Designing a minibinder for an archaeal Nmd3 domain protein

A lone tryptophan sits on a strand of the target site, among lysines, arginines and a few aliphatic side chains from the neighboring strands and helix. The target is an Nmd3 N-terminal domain-containing protein from a Candidatus Woesearchaeota archaeon, and the sequence shown may be just one domain. All structures and outcomes here come from structure prediction, and none has been tested experimentally.

Target sequence: MTIYTKNQYYEAIFQLRPKNDEILNLIYGYIENDKAFISKEIHKKFGVDLYLSSKKTAVNISRKLKKRYKGEIKLSRKLYSVDRMTSKRLWRVTVLFRLNET

Starting binder, 83 residues: HLRRKLERVIRKKRRMRRKMRRLIRRMAELIRRLARARARGDRREAMRIENEIQEIDDELLFGKVKYGALEDEQNELEKALNQ

Folding the sequences together gives this model.
């Protein structure tokens, strides 16, 4: 059995703009409830990028935030590999949630 | 003109809904085929079907977000037309 390290694994980048600690804490909770993990976290002056193990979790977080806060969702995806054994396409997704300023 | 924009959004929503319904029906068919492939031990066919189901699931996930954006646009146009 192959043991995989998860420190580099991700399927999605969730981008929160601008920074908001209340929303970030909600995002952490959603990730934990889905049993997903954060492989990398980048804090910038203008926002936070979370590298998530699950693209479904990333997209669903954006939908949950949209219901609770005024904001916009932008999605994009890129093919990053094809599994040679299964021919399965492996996508990486970027999910941006931009909070509307009041 | 706002009325024409609204009509375009409504048509886009209908097309998207029909596409998503077709994908849901396709996924239901694939789930039944997957069960049969597993029952007869056809692992290669089962893997192919699993991959197609995953691709449909991803497309539905993206579709839900896009449909939500169209709903928002429709609501804004209807609001503007009522003023």
């Amino acid at each position: 059995m192959t043991i995989y390290t998860k420190n580099q694994y991700y399927e999605a980048i969730f981008q929160l703009r601008p920074k908001n600690d209340e929303i970030l804490n909600l995002i952490y909770g959603y990730i934990e409830n889905d049993k997903a993990f954060i492989s990398k976290e980048i804090h910038k002056k203008f926002g936070v990028d979370l590298y998530l193990s699950s693209k479904k979790t990333a997209v669903n977080i954006s939908r949950k935030l949209k219901k609770r806060y005024k904001g916009e969702i932008k999605l994009s995806r890129k093919l990053y590999s094809v599994d040679r054994m299964t021919s399965k396409r492996l996508w990486r997704v970027t999910v941006l949630f931009r909070l509307n300023e009041t | 003109h706002l009325r024409r924009k609204l009509e375009r959004v409504i048509r886009k929503k209908r097309r998207m809904r029909r596409k998503m319904r077709r994908l849901i029906r396709r996924m239901a068919e694939l789930i039944r085929r997957l069960a049969r492939a597993r029952a007869r031990g056809d692992r290669r066919e089962a893997m192919r079907i699993e991959n197609e189901i995953q691709e449909i699931d991803d497309e539905l996930l993206f579709g839900k977000v896009k449909y939500g954006a169209l709903e928002d646009e429709q609501n804004e146009l209807e609001k503007a037309l009522n003023q």

The binder meets the target with its second helix. Each round edits the baseline, the best design so far, and is compared with it. Edits always refer to the binder, and the baseline stays the same unless they are carried forward.

Round 1. What does Arg40Glu do in the binder's first helix?

Result: Predicted binding is essentially unchanged. Neither side chain makes lasting contact with the target, which probably explains why the charge reversal matters so little.

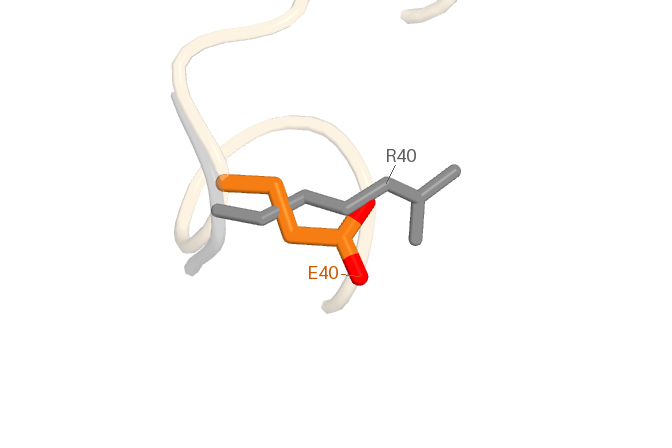
Arg40Glu is shown with the old side chain gray and the new one orange; target residues, blue in these close-ups, are too distant to appear. Only one of the repeated predictions is pictured each time, with dashes for its possible hydrogen bonds; the text counts only contacts that most of the models share.

Round 2. How do Gln54Ile, Glu55Lys and Leu61Ile fare together?

Result: They come out far behind in the prediction, with no reliable placement of the binder. In the baseline, Gln54 grazes target Lys55 and Lys88, Glu55 grazes target Arg89, and Leu61 rests on target Lys56 and Val59. A lysine facing this positive surface may be repelled, but the edits cannot be judged separately.

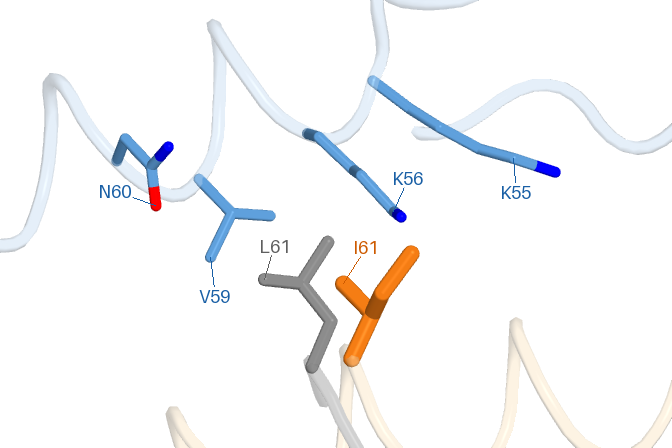
Leu61Ile is shown with target Lys55, Lys56, Val59 and Asn60.

Round 3. What follows from Glu55Tyr and Asp58Tyr?

Result: The predicted effect is negative, and the binding geometry becomes uncertain. Two bulky rings replace two acids, including the one that pairs with target Lys55. Crowding or lost charge could be responsible.

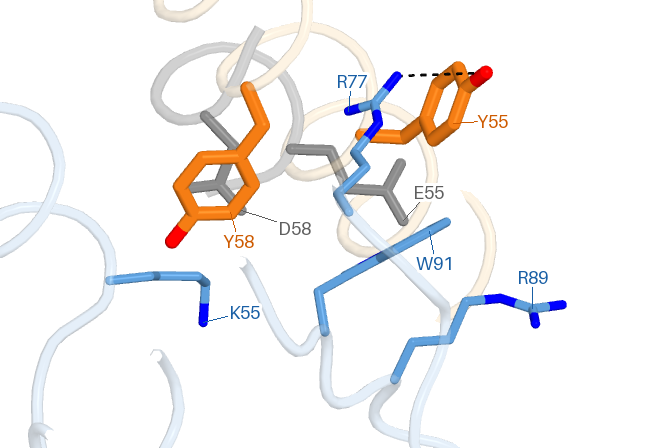
Glu55Tyr and Asp58Tyr are shown with target Lys55, Arg77, Arg89 and Trp91.

Round 4. What is the effect of Leu61Asp?

Result: The prediction is about level with the baseline, and Leu61 stays. Aspartate trades packing against target Lys56 and Val59 for a salt bridge to that same lysine. The two kinds of contact seem roughly equivalent here.

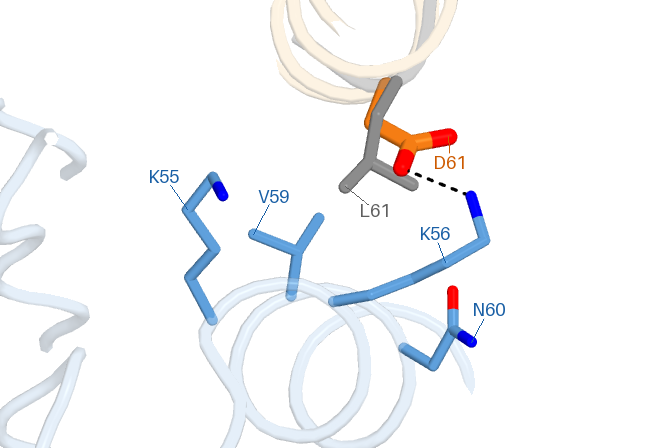
Leu61Asp is shown with target Lys55, Lys56, Val59 and Asn60.

Round 5. How does the pair Gln54Asp and Glu59Asp compare?

Result: Predicted binding is improved, and both edits are carried forward. Where Gln54 made only glancing contact, Asp54 forms a salt bridge with target Lys88. Asp59 pairs with target Arg77, whereas Glu59 had no regular partner. Short acids appear to suit these basic strands, though neither edit can claim the gain alone.

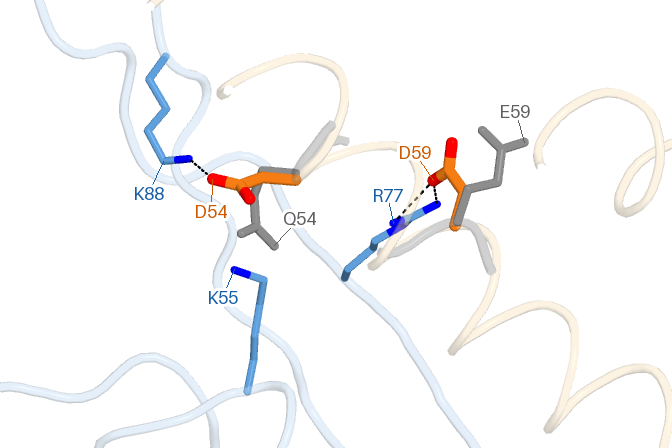
Gln54Asp and Glu59Asp are shown with target Lys55, Arg77 and Lys88.

Round 6. What happens with Glu55Asp, Lys64Leu and Asp72Trp?

Result: The set is computed to be unfavorable. Glu55 by now both packs and pairs with target Arg89, and aspartate keeps only the salt bridge. Leu64, like the lysine, just brushes target Arg63. Trp72 gives up a salt bridge to target Lys66 for a faint touch. These losses may outweigh a new contact between binder Phe62 and target Ser76.

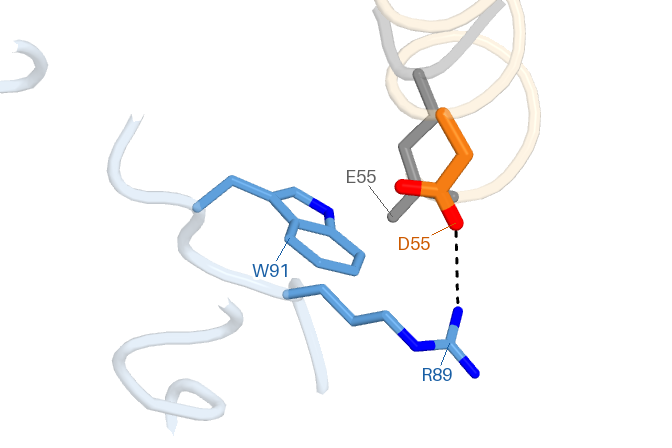
Glu55Asp is shown with target Arg89 and Trp91.

Round 7. Where do Asn51Lys and Asp58Ser leave the design?

Result: Predicted binding is greatly reduced, and no dependable complex emerges. Asn51 normally hydrogen-bonds to the backbone of target Thr86 and lies against target Lys88, where another positive charge may be unwelcome. Serine also lacks the charge with which Asp58 holds target Lys55.

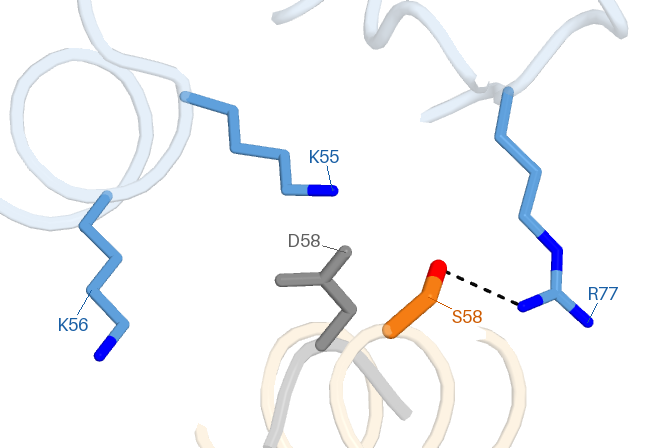
Asp58Ser is shown with target Lys55, Lys56 and Arg77.

Round 8. What comes of Asp58Glu with Asp59Ser?

Result: The predicted effect is strongly negative. Glu58 keeps the salt bridge to target Lys55, adds one to target Arg77, and packs against that arginine and target Trp91. Ser59, however, loses its hold on the arginine. Glu58 may be a poor substitute for Asp59 there, but the contacts do not explain so large a drop.

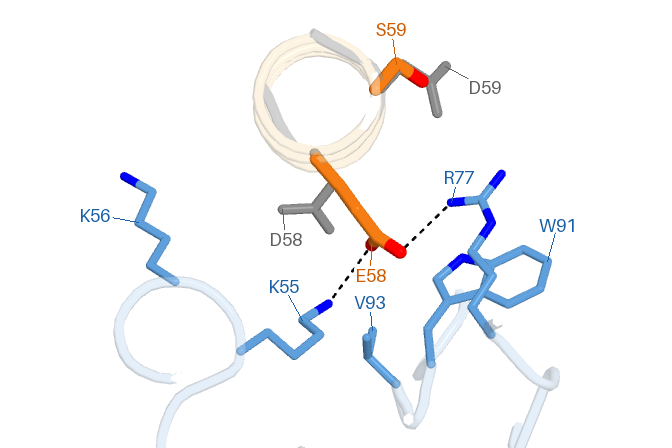
Asp58Glu and Asp59Ser are shown with target Lys55, Arg77, Trp91 and Val93.

Round 9. What does Asn51Thr do on its own?

Result: It comes out behind in the prediction. Threonine still leans on target Lys88 but loses the hydrogen bond to the backbone of target Thr86. The length and polar groups of the asparagine amide seem to matter.

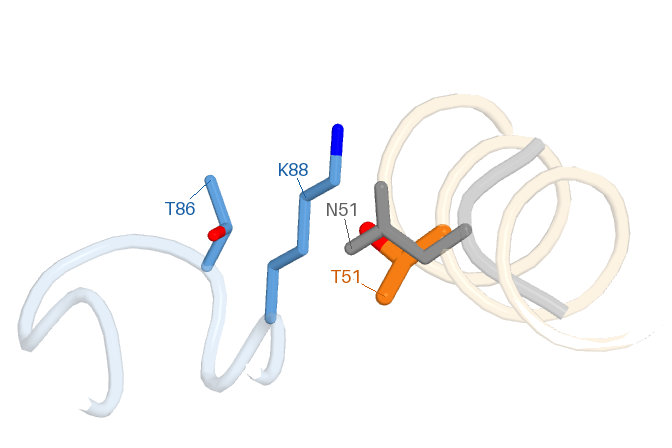
Asn51Thr is shown with target Thr86 and Lys88.

Round 10. How do Asp59Pro, Leu61Ile and Val65Ile perform?

Result: They are computed to be highly unfavorable, leaving the binder's position unresolved. Proline removes the acid facing target Arg77 and tends to disrupt helices. The isoleucines reshape the side chains that lie on target Lys56 and Val59 (position 61) and target Arg63, Ile73 and Leu75 (position 65). Proline is a plausible cause, but it is not tested alone.

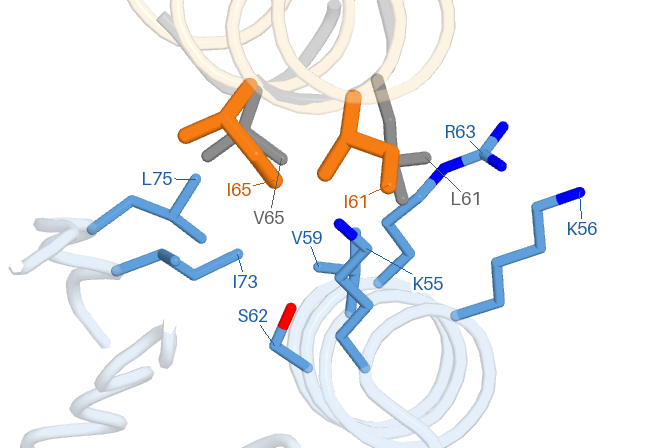
Leu61Ile and Val65Ile are shown with target Lys56, Val59, Arg63, Ile73 and Leu75.

Round 11. What is the outcome of Met47Ile, Ile49Asn and Ala69Leu?

Result: The trio comes out ahead in the prediction and joins the baseline. Ile47 rests on target Thr86 as methionine did, and position 49 stays off the interface. Leu69 reaches target Lys66, which alanine did not, and binder Phe62 picks up target Ser76. The added packing may help, though the credit cannot be divided.

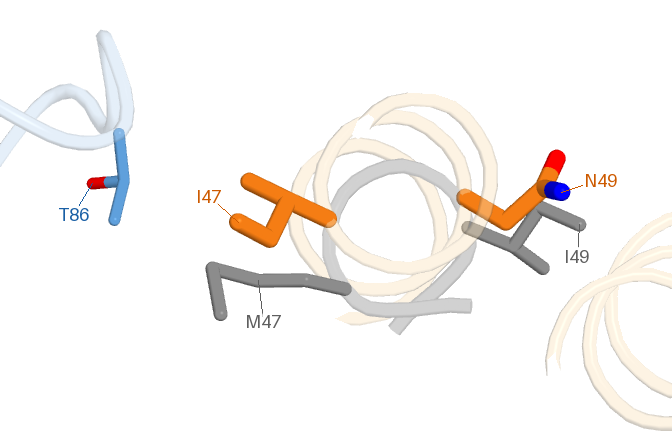
Met47Ile and Ile49Asn are shown with target Thr86.

Round 12. What about Asp59Ser, Phe62His and Leu69Val?

Result: Predicted binding falls sharply, and the model finds no convincing arrangement. Serine drops the charge facing target Arg77, histidine offers a more polar ring to target Leu75 and Val93, and valine shortens the side chain lying on target Lys66. Any of these could contribute.

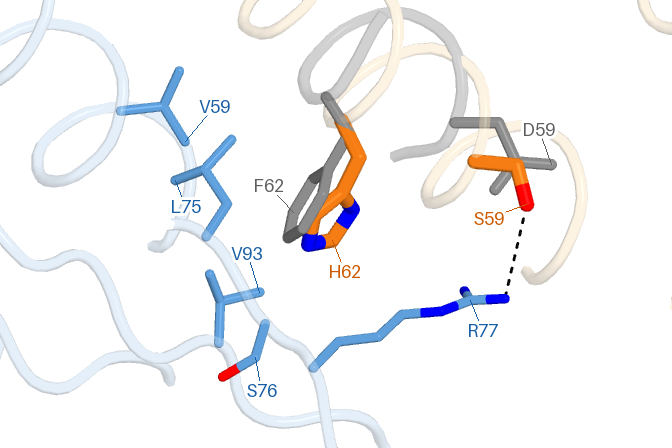
Asp59Ser and Phe62His are shown with target Leu75, Ser76, Arg77 and Val93.

Round 13. How does Phe62Tyr affect the design?

Result: The prediction puts it far behind. The ring keeps target Leu75, Arg77 and Val93 but exchanges target Ser76 for target Val59, while binder Asp58 stops packing against target Lys55. This largely nonpolar pocket apparently accommodates the extra hydroxyl poorly.

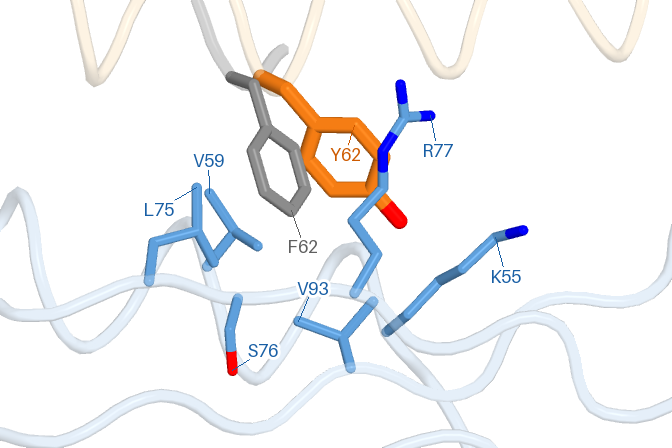
Phe62Tyr is shown with target Val59, Leu75, Ser76, Arg77 and Val93.

Round 14. What do Lys19Arg, Arg44Glu and Leu70Pro bring?

Result: Their predicted effect is heavily negative. None of these positions, the first in helix 1 and the others in helix 2, holds the target before or after. Proline may distort the binding helix, and binder Lys64 now sits near the like charge of target Arg63, but the cause is uncertain.

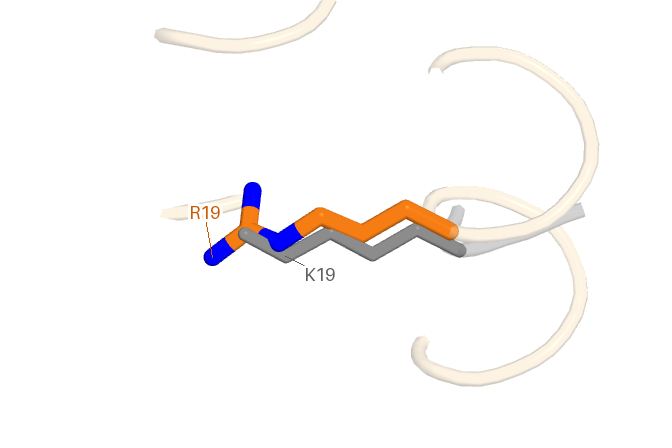
Lys19Arg is shown, with no target residue near enough to draw.

Round 15. How does the design respond to Ile47Val, Asn51Ser and Glu55Asp?

Result: Predicted binding is much reduced. Val47 still contacts target Thr86, but Ser51 loses the backbone hydrogen bond and only skims target Lys88. Asp55 loses the salt bridge to target Arg89. The shorter side chains seem to loosen the grip on this stretch.

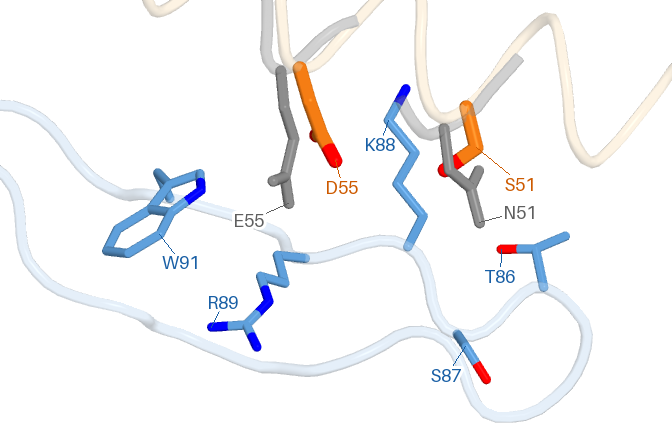
Asn51Ser and Glu55Asp are shown with target Thr86, Lys88, Arg89 and Trp91.

Round 16. What does Asp54Pro do?

Result: It is computed to be unfavorable. The salt bridge to target Lys88 disappears, and binder Ile47 comes away from target Thr86. Both the missing charge and strain in the helix could play a part.

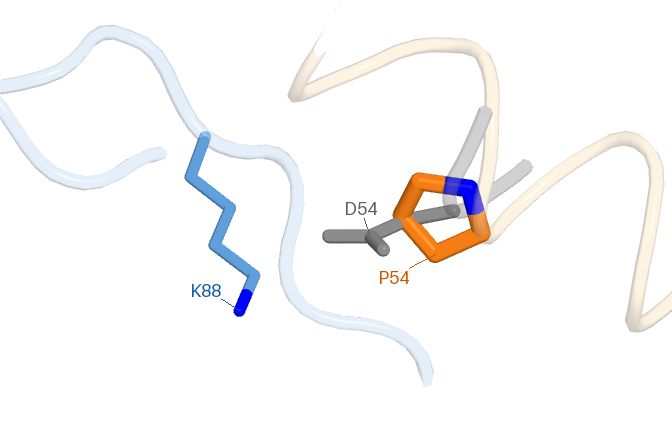
Asp54Pro is shown with target Lys88.

Round 17. What is the effect of Asp58Val?

Result: The predicted effect is positive, and the edit is carried forward. Valine gives up the salt bridge to target Lys55 but packs against that lysine and target Arg77, Trp91 and Val93. A compact hydrophobic group seems to fit among the ring, the valine and the carbon stems of the basic residues.

Its neighbors adjust. Binder Asn51 leaves target Thr86 and Lys88 to hydrogen-bond with the backbone of target Ser87 and Arg89. Binder Asp54 swaps target Lys88 for target Lys55, and binder Ile47 gains contact with target Lys88.

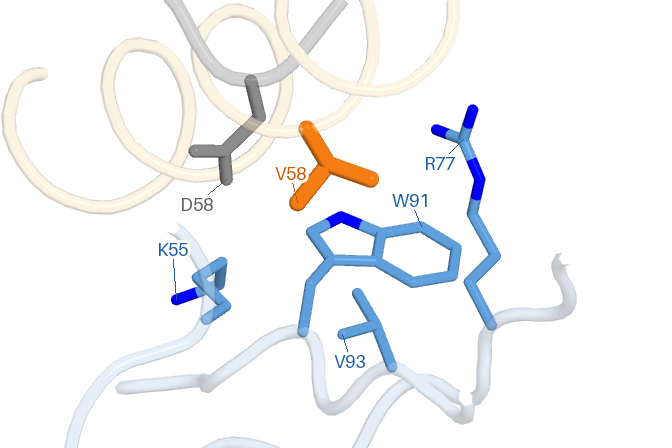
Asp58Val is shown with target Lys55, Arg77, Trp91 and Val93.

Round 18. How do Asn51Gln, Val58Tyr and Phe62Pro fare?

Result: They are computed to be very unfavorable, with no trustworthy bound position. Glutamine lengthens the amide that bonds to the target backbone, tyrosine may crowd the space beside target Trp91, and proline removes the ring on target Leu75 and Val93. Their separate costs are unknown.

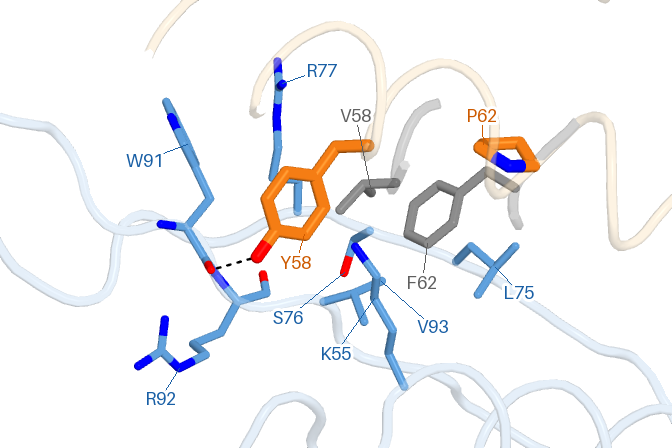
Val58Tyr and Phe62Pro are shown with target Lys55, Leu75, Arg77, Trp91 and Val93.

Round 19. What happens with Asp54Tyr, Val58Gln and Val65Tyr?

Result: The design lands far behind in the prediction, and the binder shifts on the target. Tyr54 trades a salt bridge to target Lys55, and packing and a backbone hydrogen bond at target Trp91, for contacts with target Lys88 and Arg89. Gln58 retains only the tryptophan. Tyr65 moves from target Arg63, Ile73 and Leu75 to target Lys56 and Val59.

Binder Ile47 loses its contacts, and binder Asn51 its bond to target Ser87. New contacts with target Arg63 and Arg89 apparently fail to compensate, perhaps because the larger side chains push the helix out of place.

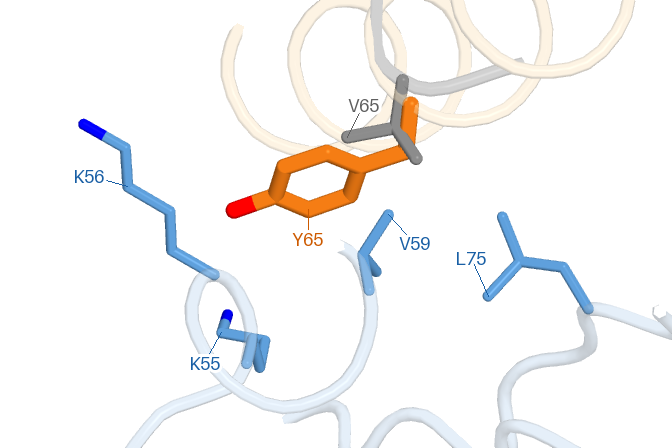
Val65Tyr is shown with target Lys55, Lys56, Val59 and Leu75, with the old binder overlaid on the new pose.

The best design is the baseline from round 17, carrying Met47Ile, Ile49Asn, Gln54Asp, Asp58Val, Glu59Asp and Ala69Leu. It comes out far ahead of the start in the prediction, with a confidently modelled interface.

Final binder: HLRRKLERVIRKKRRMRRKMRRLIRRMAELIRRLARARARGDRREAIRNENEIDEIDVDLLFGKVKYGLLEDEQNELEKALNQ

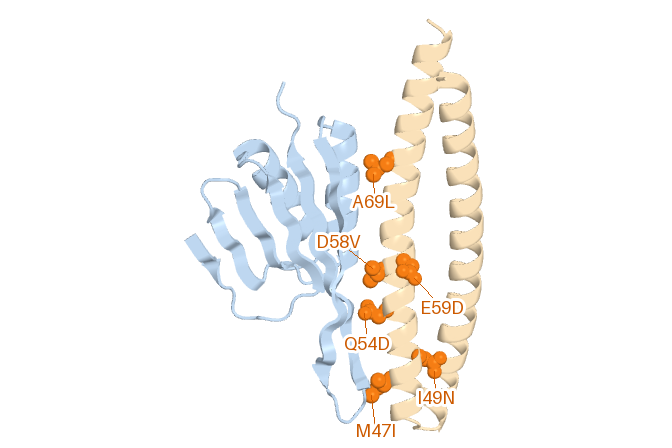
The final complex has the target in pale blue, the binder in pale orange and the side chains that differ from the start as orange spheres.

For this target, the predictions favor an intact helix with a hydrophobic center. Binder Val58 sits beside target Trp91 and Val93, Phe62 covers target Leu75 and Val93, and Val65 meets target Ile73 and Leu75. Single edits support valine over aspartate at 58 and phenylalanine over tyrosine at 62. Position 61 accepts leucine or aspartate.

Around that center, the predictions favor acids facing the basic residues: binder Glu50, Asp54 and Asp59 pair with target Lys88, Lys55 and Arg77, respectively. Binder Asn51 supplies an amide for the target backbone, while Ile47 packs against target Thr86 and Lys88.

They disfavor a hydroxyl on the ring at binder position 62 and threonine at 51. Designs with proline in the binding helix, lysine at 51 or 55, bulky or uncharged polar residues at 58, or no acid at 59 also fall behind, although most of that evidence comes from combined edits.